Client: The target is the flagellar export protein FliJ from Teredinibacter: MAAKRSKRMDIVIELARRKQDSAALELRDQQKILQASQQRWHELKEYYQHYESAFAGNNSKIRASQLGQSRTFLQQMSQAIEGQGLVVQQAEKQLLQAQAEWQKCYLKQQSLIDLQQRYVEEEGAMLERKEQAQIEEWVAQRNGHIGPN

The starting nanobody, numbered sequentially, is: QVQLVESGGGSVQAGGSLRLSCAASGQTSRLFAMGWFRQAPGKEREGVAALIIRFGLTYYADSVKGRFTVSLDNAKNTVYLQMNSLKPEDTALYYCAATERRRPGLLEPENYDYWGQGTQVTVSA

Folding the sequences together gives this model.
């Protein structure tokens, strides 16, 4: 009636698997968030460099009278780049936490599977001993070696 | 193919306020920047304010800085120009413009690909 120890572990292993799946989804989401934040940071820096090059006096058609406004705008862009850098740092931190949680869940699941396998092997060995003892009892009865001894 | 439709123009006394709207439709996902330009009779078209859509960064002509504010409503693909403390010299036909090109001259008309038909703003003394 009561399930074997290895069979009772099915529920615990299934719960661990569900936790692993949830952690994997969170890790994937954090990877996407980091990638998006890095792309935005890169695009800001690219535009800043493009804008700055236009004011270096090389191939720019922008009049010299616009240089003061351009410095103010470059400062605005620099502040946006710095702010996005902090967003990237926070996203990196969140990704590391999700990676650690995923690894914890993975190792827990593997540990439970390994333990269950040991129970299966122990239960099989016990069954083989029980069956061998029954055969030996039957052989002893056929040979007339059944006695109060 | 982007279509731009301005609204909100009108007449107001000096010191008053108006808010212009520019609704963008069509293939708007590639737009880099939108801007407001104006042209008074006998004068060249001049840039007033611009907004870089992806970064939310704004750029203003010195003559309107502190008085005008450009903003974006992404849900409606609409750019606004809030004009406060209006002066008679702000009287002009105001145009909305948009571009897909990532050029540094945000107030230069030649850098804009799409244009609206304009809306008149008149500020009386």
């Amino acid at each position: 009636m009561a399930a074997k120890r290895s069979k009772r572990m099915d529920i615990v292993i299934e719960l661990a698997r569900r936790k692993q799946d949830s952690a994997a989804l969170e890790l994937r989401d954090q990877q996407k968030i980091l990638q998006a934040s890095q792309q935005r940071w890169h695009e800001l820096k690219e535009y800043y460099q493009h804008y700055e090059s236009a004011f270096a006096g090389n191939n720019s058609k922008i009049r010299a009278s616009q240089l003061g406004q351009s410095r103010t705008f470059l400062q605005q862009m620099s502040q946006a780049i710095e702010g996005q850098g902090l967003v990237v740092q926070q996203a990196e931190k969140q990704l590391l936490q999700a990676q650690a949680e995923w690894q914890k869940c993975y190792l827990k699941q593997q540990s439970l599977i390994d333990l269950q396998q040991r129970y299966v092997e122990e239960e099989g060995a016990m069954l083989e001993r029980k069956e061998q003892a029954q055969i030996e009892e039957w052989v002893a009865q056929r040979n007339g070696h059944i006695g109060p001894n | 193919q982007v279509q731009l439709v301005e609204s909100g123009g009108g007449s107001v006394q000096a010191g008053g306020s108006l808010r212009l709207s520019c609704a963008a439709s069509g293939q708007t996902s590639r737009l880099f920047a939108m801007g407001w330009f104006r042209q008074a009779p006998g004068k060249e078209r001049e840039g007033v304010a611009a907004l870089i859509i992806r970064f939310g960064l704004t750029y203003y002509a010195d003559s309107v800085k502190g008085r005008f504010t450009v903003s974006l409503d992404n849900a409606k693909n609409t750019v606004y120009l809030q004009m406060n403390s209006l002066k008679p010299e702000d009287t002009a036909l105001y145009y909305c413009a948009a571009t897909e090109r990532r050029r540094p001259g945000l107030l230069e008309p030649e850098n804009y690909d799409y244009w609206g038909q304009g809306t008149q703003v008149t500020v009386s003394a």

Consultant: Every structure and outcome here is computed, and none has been confirmed by experiment.

Client: Which direction does the predicted affinity move with L57A in the binder's CDR2?

Consultant: Sharply downward. Leucine rests against the target's F73 and Q76, and alanine is probably too short to cover them. The variant has no reliable pose, so that is an inference.

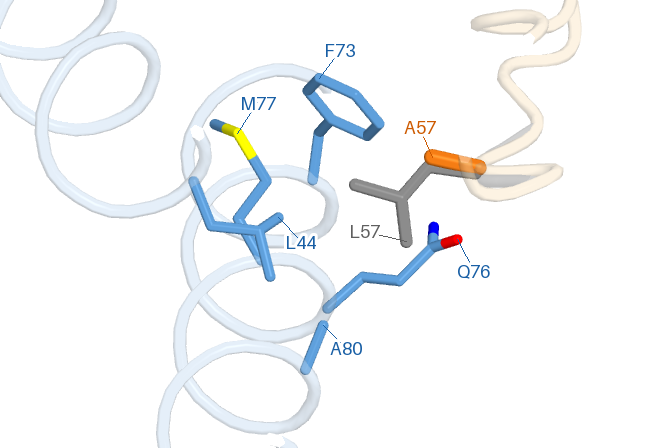
L57A overlaid on the earlier pose near F73 and Q76, with the old side chain gray, the new orange and target residues blue. Each close-up shows one of several predicted models, with close polar atoms joined by dashes; a bond that most other predictions lack is treated as absent in the text.

Client: I'd welcome your opinion on whether E108S, in CDR3, pushes the modelled affinity up or down.

Consultant: Down. Glutamate hydrogen-bonds to the target's Q66. Serine may not reach that far, though its placement is uncertain.

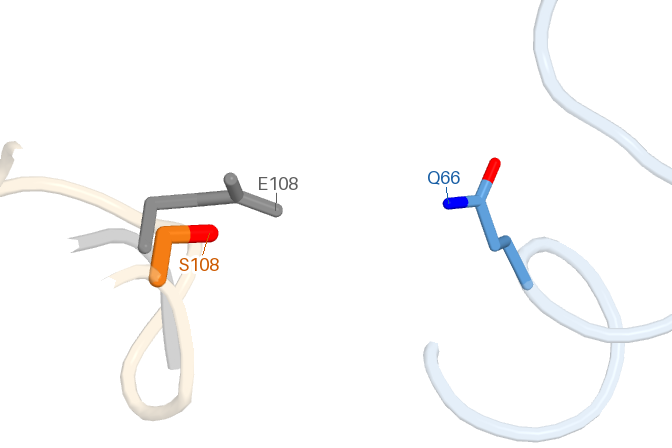
E108S beside the target's Q66.

Client: Is F32M in CDR1, together with L57R, predicted to be harmful or helpful to the complex?

Consultant: Very harmful, leaving no dependable pose. The pair removes a ring from beside the target's Y47 and introduces a charge where leucine meets its F73. Either could be responsible.

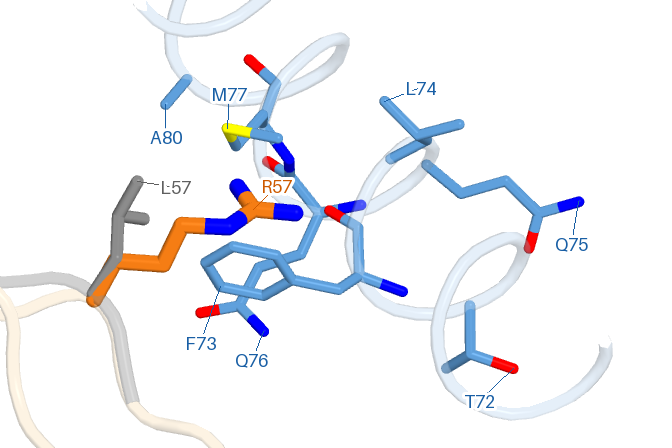
L57R overlaid on the earlier pose near the target's F73, Q76 and M77.

Client: Which way does the expected affinity go with L57F?

Consultant: Steeply downward. Phenylalanine keeps the position hydrophobic, yet the binder no longer docks convincingly. Since alanine also fares badly, the surface at the target's F73 and Q76 seems to need leucine's size and shape.

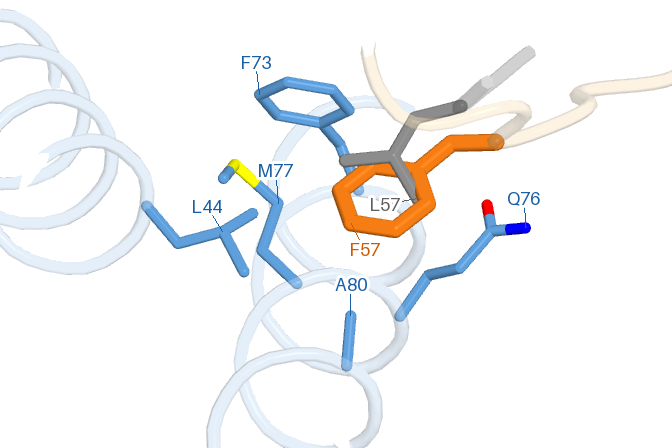
L57F among the target's F73, Q76 and M77.

Client: Does L106I, in CDR3, push the predicted affinity up or down, in your opinion?

Consultant: Far down. L106 also leans on the target's F73. Isoleucine branches closer to the backbone, which might disturb the fit, but there is no trustworthy pose to show it.

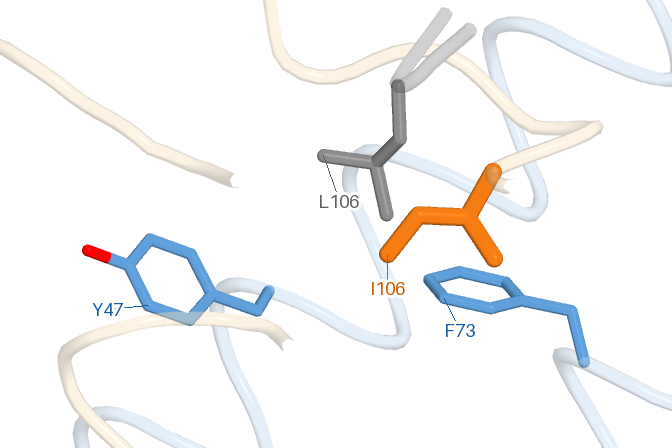
L106I near the target's Y47 and F73.

Client: Are R54I in CDR2 and L106P harmful or helpful to the modelled complex?

Consultant: Strongly harmful, and the arrangement becomes uncertain. R54 forms a salt bridge with the target's E43, which isoleucine cannot do. Proline constrains the backbone where leucine meets the target's F73. This step cannot separate the two effects.

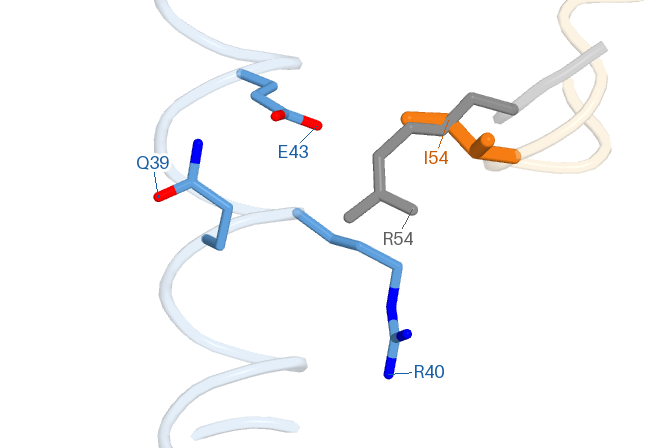
R54I beside the target's R40 and E43.

Client: Where does the computed affinity head with Y59F in CDR2?

Consultant: Downward. Tyrosine lies against the target's Q69 and F73 and hydrogen-bonds to Q69. Phenylalanine lacks only the hydroxyl, so that group appears useful, though the new pose is unresolved.

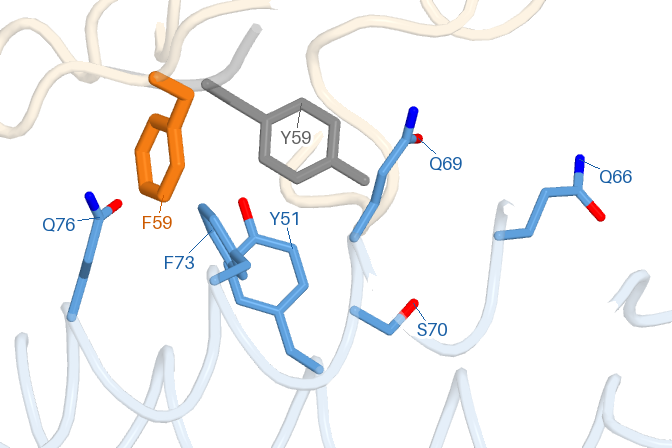
Y59F near the target's Q69 and F73.

Client: I'd like your view on whether I52F and R54K, both in CDR2, raise or lower the predicted affinity.

Consultant: They lower it greatly, with no credible pose. I52 nestles against the target's Y47 and F73, where another ring might be crowded. Lysine keeps the charge but could pair differently with the target's E43.

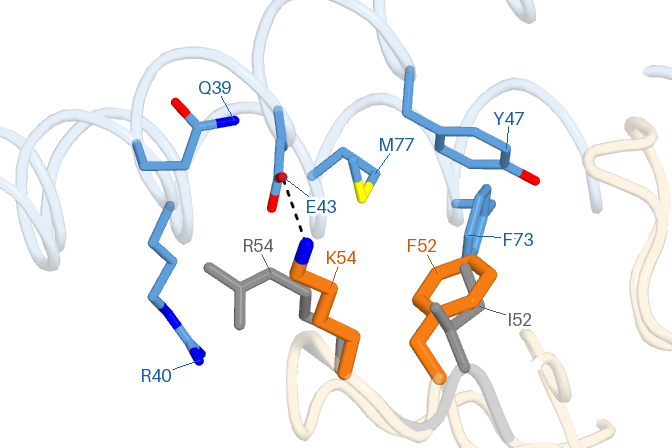
I52F and R54K with the target's E43, Y47 and F73.

Client: Is I52L with L106V expected to harm or help the complex?

Consultant: To harm it badly. Both original residues touch the target's F73, and both replacements remain aliphatic. That hints at a shape-sensitive fit, but without a firm pose I cannot say which matters.

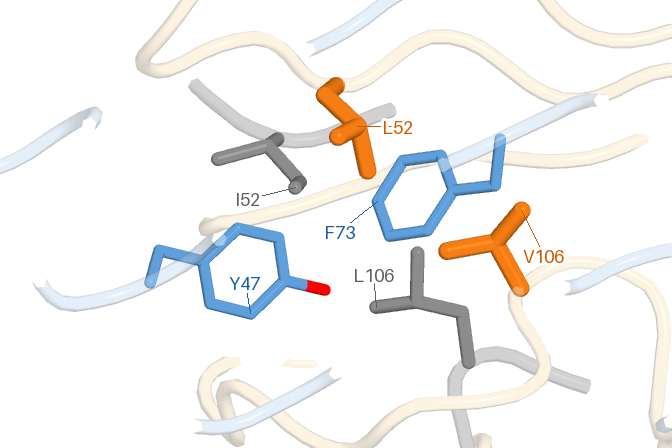
I52L and L106V near the target's Y47 and F73.

Client: Which direction does the modelled affinity take with R54K and Y59W?

Consultant: Downward, so the starting design remains the running best. Lysine may alter the salt bridge to the target's E43, while tryptophan brings more bulk and no hydroxyl to its Q69. The docking is too uncertain to confirm either.

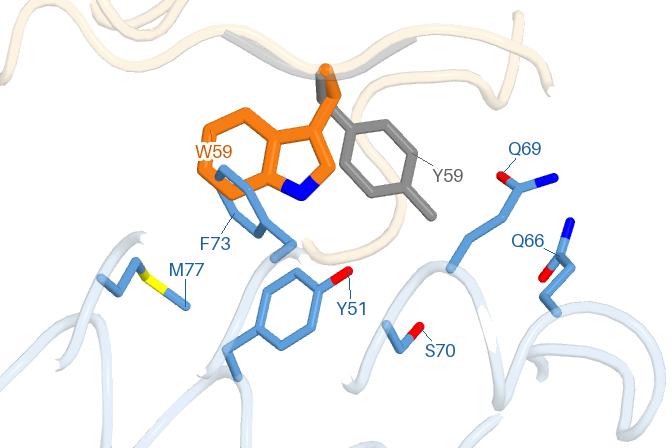
Y59W overlaid on the earlier pose near the target's Q69 and F73.

Client: Would you say F55W in CDR2, with G105D in CDR3, pushes the predicted affinity up or down?

Consultant: Up, and both substitutions enter the running best. The binder's F55 packs against the target's E43 and L44. Tryptophan keeps those contacts, reaches Y47 and hydrogen-bonds to the backbone of R40. Neither glycine nor aspartate at 105 touches the target consistently. Nearby, the binder's P104 gains contact with the target's H50, while R102 loses its backbone hydrogen bond to that histidine. The larger ring is a plausible explanation, but aspartate could contribute by shaping the loop.

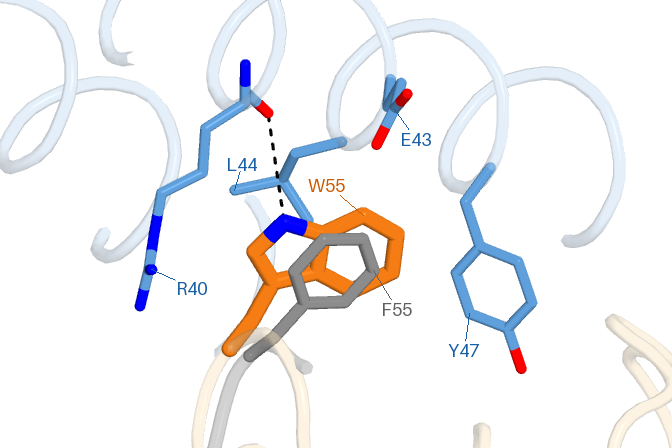
F55W against the target's R40, E43, L44 and Y47.

Client: Is Y59R harmful or helpful to the computed complex?

Consultant: Harmful. In the running best, tyrosine packs against the target's Q69 and F73. Arginine keeps F73 and hydrogen-bonds to Y51 but gives up Q69, and the binder's L106 loses its contact with F73. The new bond apparently does not repay the lost packing.

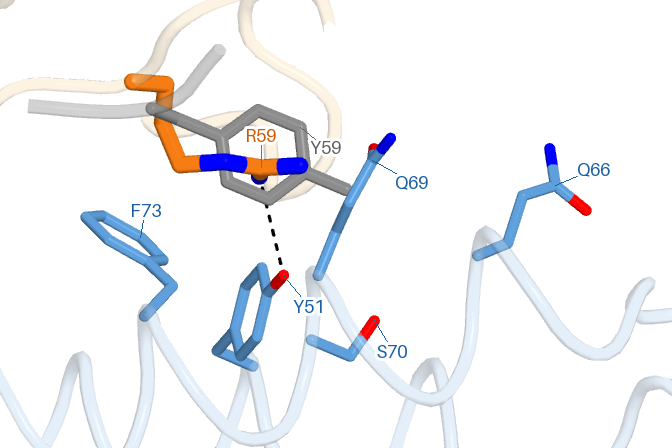
Y59R among the target's Y51, Q69 and F73.

Client: Which way does the predicted affinity move with R54H and Y59L?

Consultant: Far downward. R54 has a salt bridge to the target's E43, plus packing and a backbone hydrogen bond with R40, whereas histidine only grazes R40. Leucine at 59 keeps the target's F73 but not Q69. The binder's W55 also loses its hydrogen bond, and L106 its contact with F73, so the damage seems widespread.

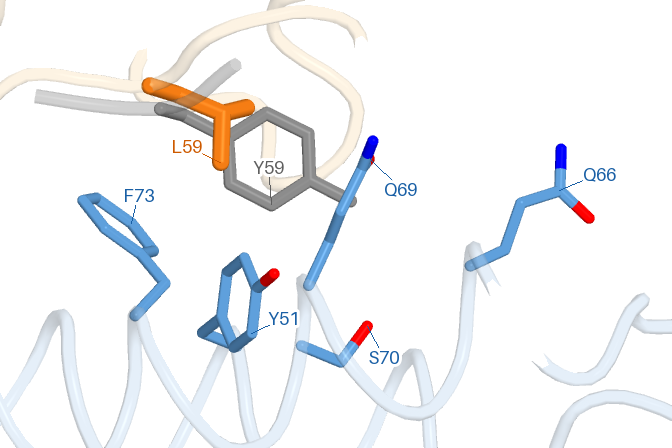
Y59L near the target's Q69 and F73.

Client: What is your opinion of W55F with P104G in CDR3: expected affinity up or down?

Consultant: Down a long way, with no settled pose. Phenylalanine gives back tryptophan's extra reach and hydrogen-bond donor. Glycine removes the ring that meets the target's H50, Y51 and A54, and may loosen the loop.

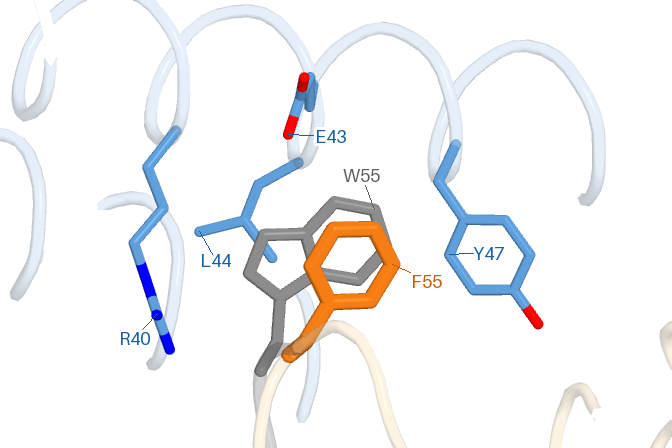
W55F beside the target's R40, E43, L44 and Y47.

Client: Is P104Y predicted to be harmful or helpful?

Consultant: Helpful, and it joins the running best. Proline touches the target's H50, Y51 and A54. Tyrosine keeps the first two and exchanges A54 for the target's Y47 and F55, so a broad ring seems to suit this aromatic cluster. The binder's R102 now packs against the target's Y47 too. The gain comes even though R102 loses a salt bridge to the target's E43 and W55 loses its hydrogen bond to R40.

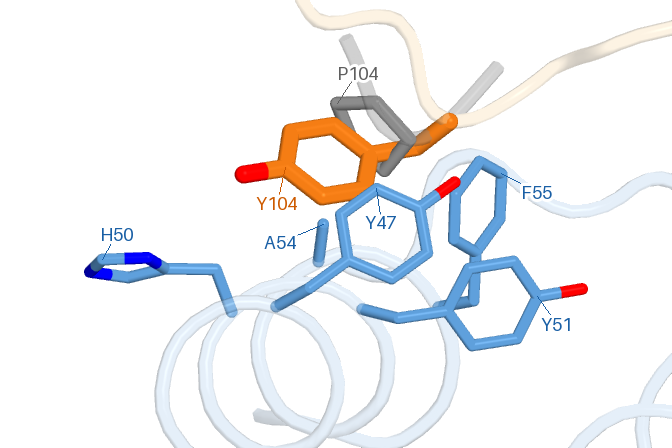
P104Y among the target's Y47, H50, Y51 and F55.

Client: Which direction does the modelled affinity go with L57G and Y59S?

Consultant: Sharply downward. L57 now covers the target's F73, Q76 and M77, and Y59 its Q69 and F73. Shrinking both presumably leaves that surface bare, though no reliable pose emerges.

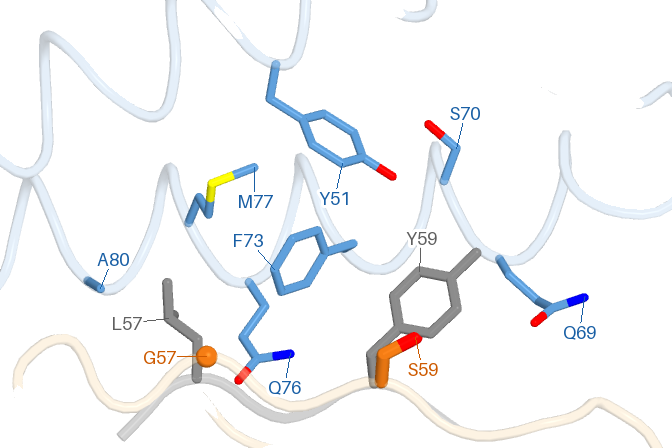
L57G and Y59S overlaid on the earlier pose near the target's Q69, F73 and Q76.

Client: I'd welcome your view on whether W55R with Y104F pushes the predicted affinity up or down.

Consultant: Far down, and the placement is doubtful. Arginine replaces the ring lying on the target's E43, L44 and Y47, and brings positive charge near its R40. Phenylalanine keeps a ring at 104, but the cost of losing that hydroxyl cannot be isolated.

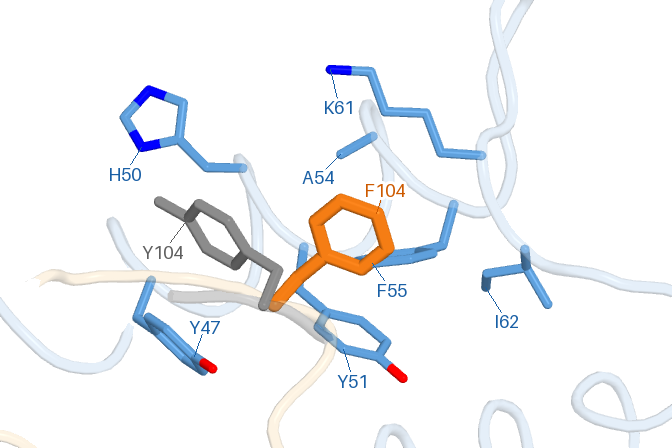
Y104F overlaid on the earlier pose near the target's Y47, H50, Y51 and F55.

Client: Are L57Y and Y59F harmful or helpful to the modelled complex?

Consultant: Very harmful, without a convincing pose. Tyrosine may fit poorly where leucine meets the target's F73, Q76 and M77, and position 59 loses its hydroxyl beside Q69. Both echo earlier single substitutions.

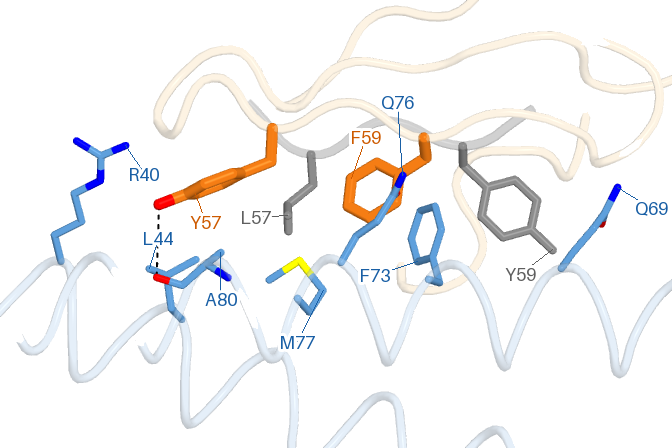
L57Y and Y59F near the target's Q69, F73, Q76 and M77.

Client: Which design comes out best overall?

Consultant: The one carrying F55W, P104Y and G105D. Its predicted binding is far better than the start's, although the interface is only moderately certain. Its sequence is: QVQLVESGGGSVQAGGSLRLSCAASGQTSRLFAMGWFRQAPGKEREGVAALIIRWGLTYYADSVKGRFTVSLDNAKNTVYLQMNSLKPEDTALYYCAATERRRYDLLEPENYDYWGQGTQVTVSA

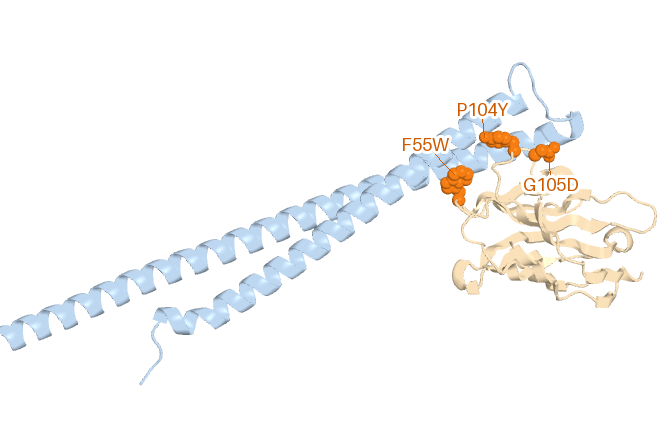
The final complex, with the target pale blue, the binder pale orange and the side chains changed from the start as orange spheres.

Client: What does this target want from a binder?

Consultant: The predictions favor close packing on its helical surface around Y47 and F73. Large aromatics suit two binder positions: tyrosine at 104, against the target's Y47, H50, Y51 and F55, and tryptophan at 55, over its E43, L44 and Y47. The tryptophan's benefit is never separated from that of D105.

Around the target's F73, they favor leucine at binder positions 57 and 106 and tyrosine at 59. R54 supplies a salt bridge to the target's E43, and F32 and I52 flank its Y47, though these three only ever change alongside other substitutions. E108 is preferred to serine, even though its bond to the target's Q66 is absent from the final model.

They argue against shrinking L57 or making it aromatic, shifting the branch of L106, and trading Y59's packing for a new hydrogen bond. Near the target's F73, even conservative substitutions are predicted to weaken binding.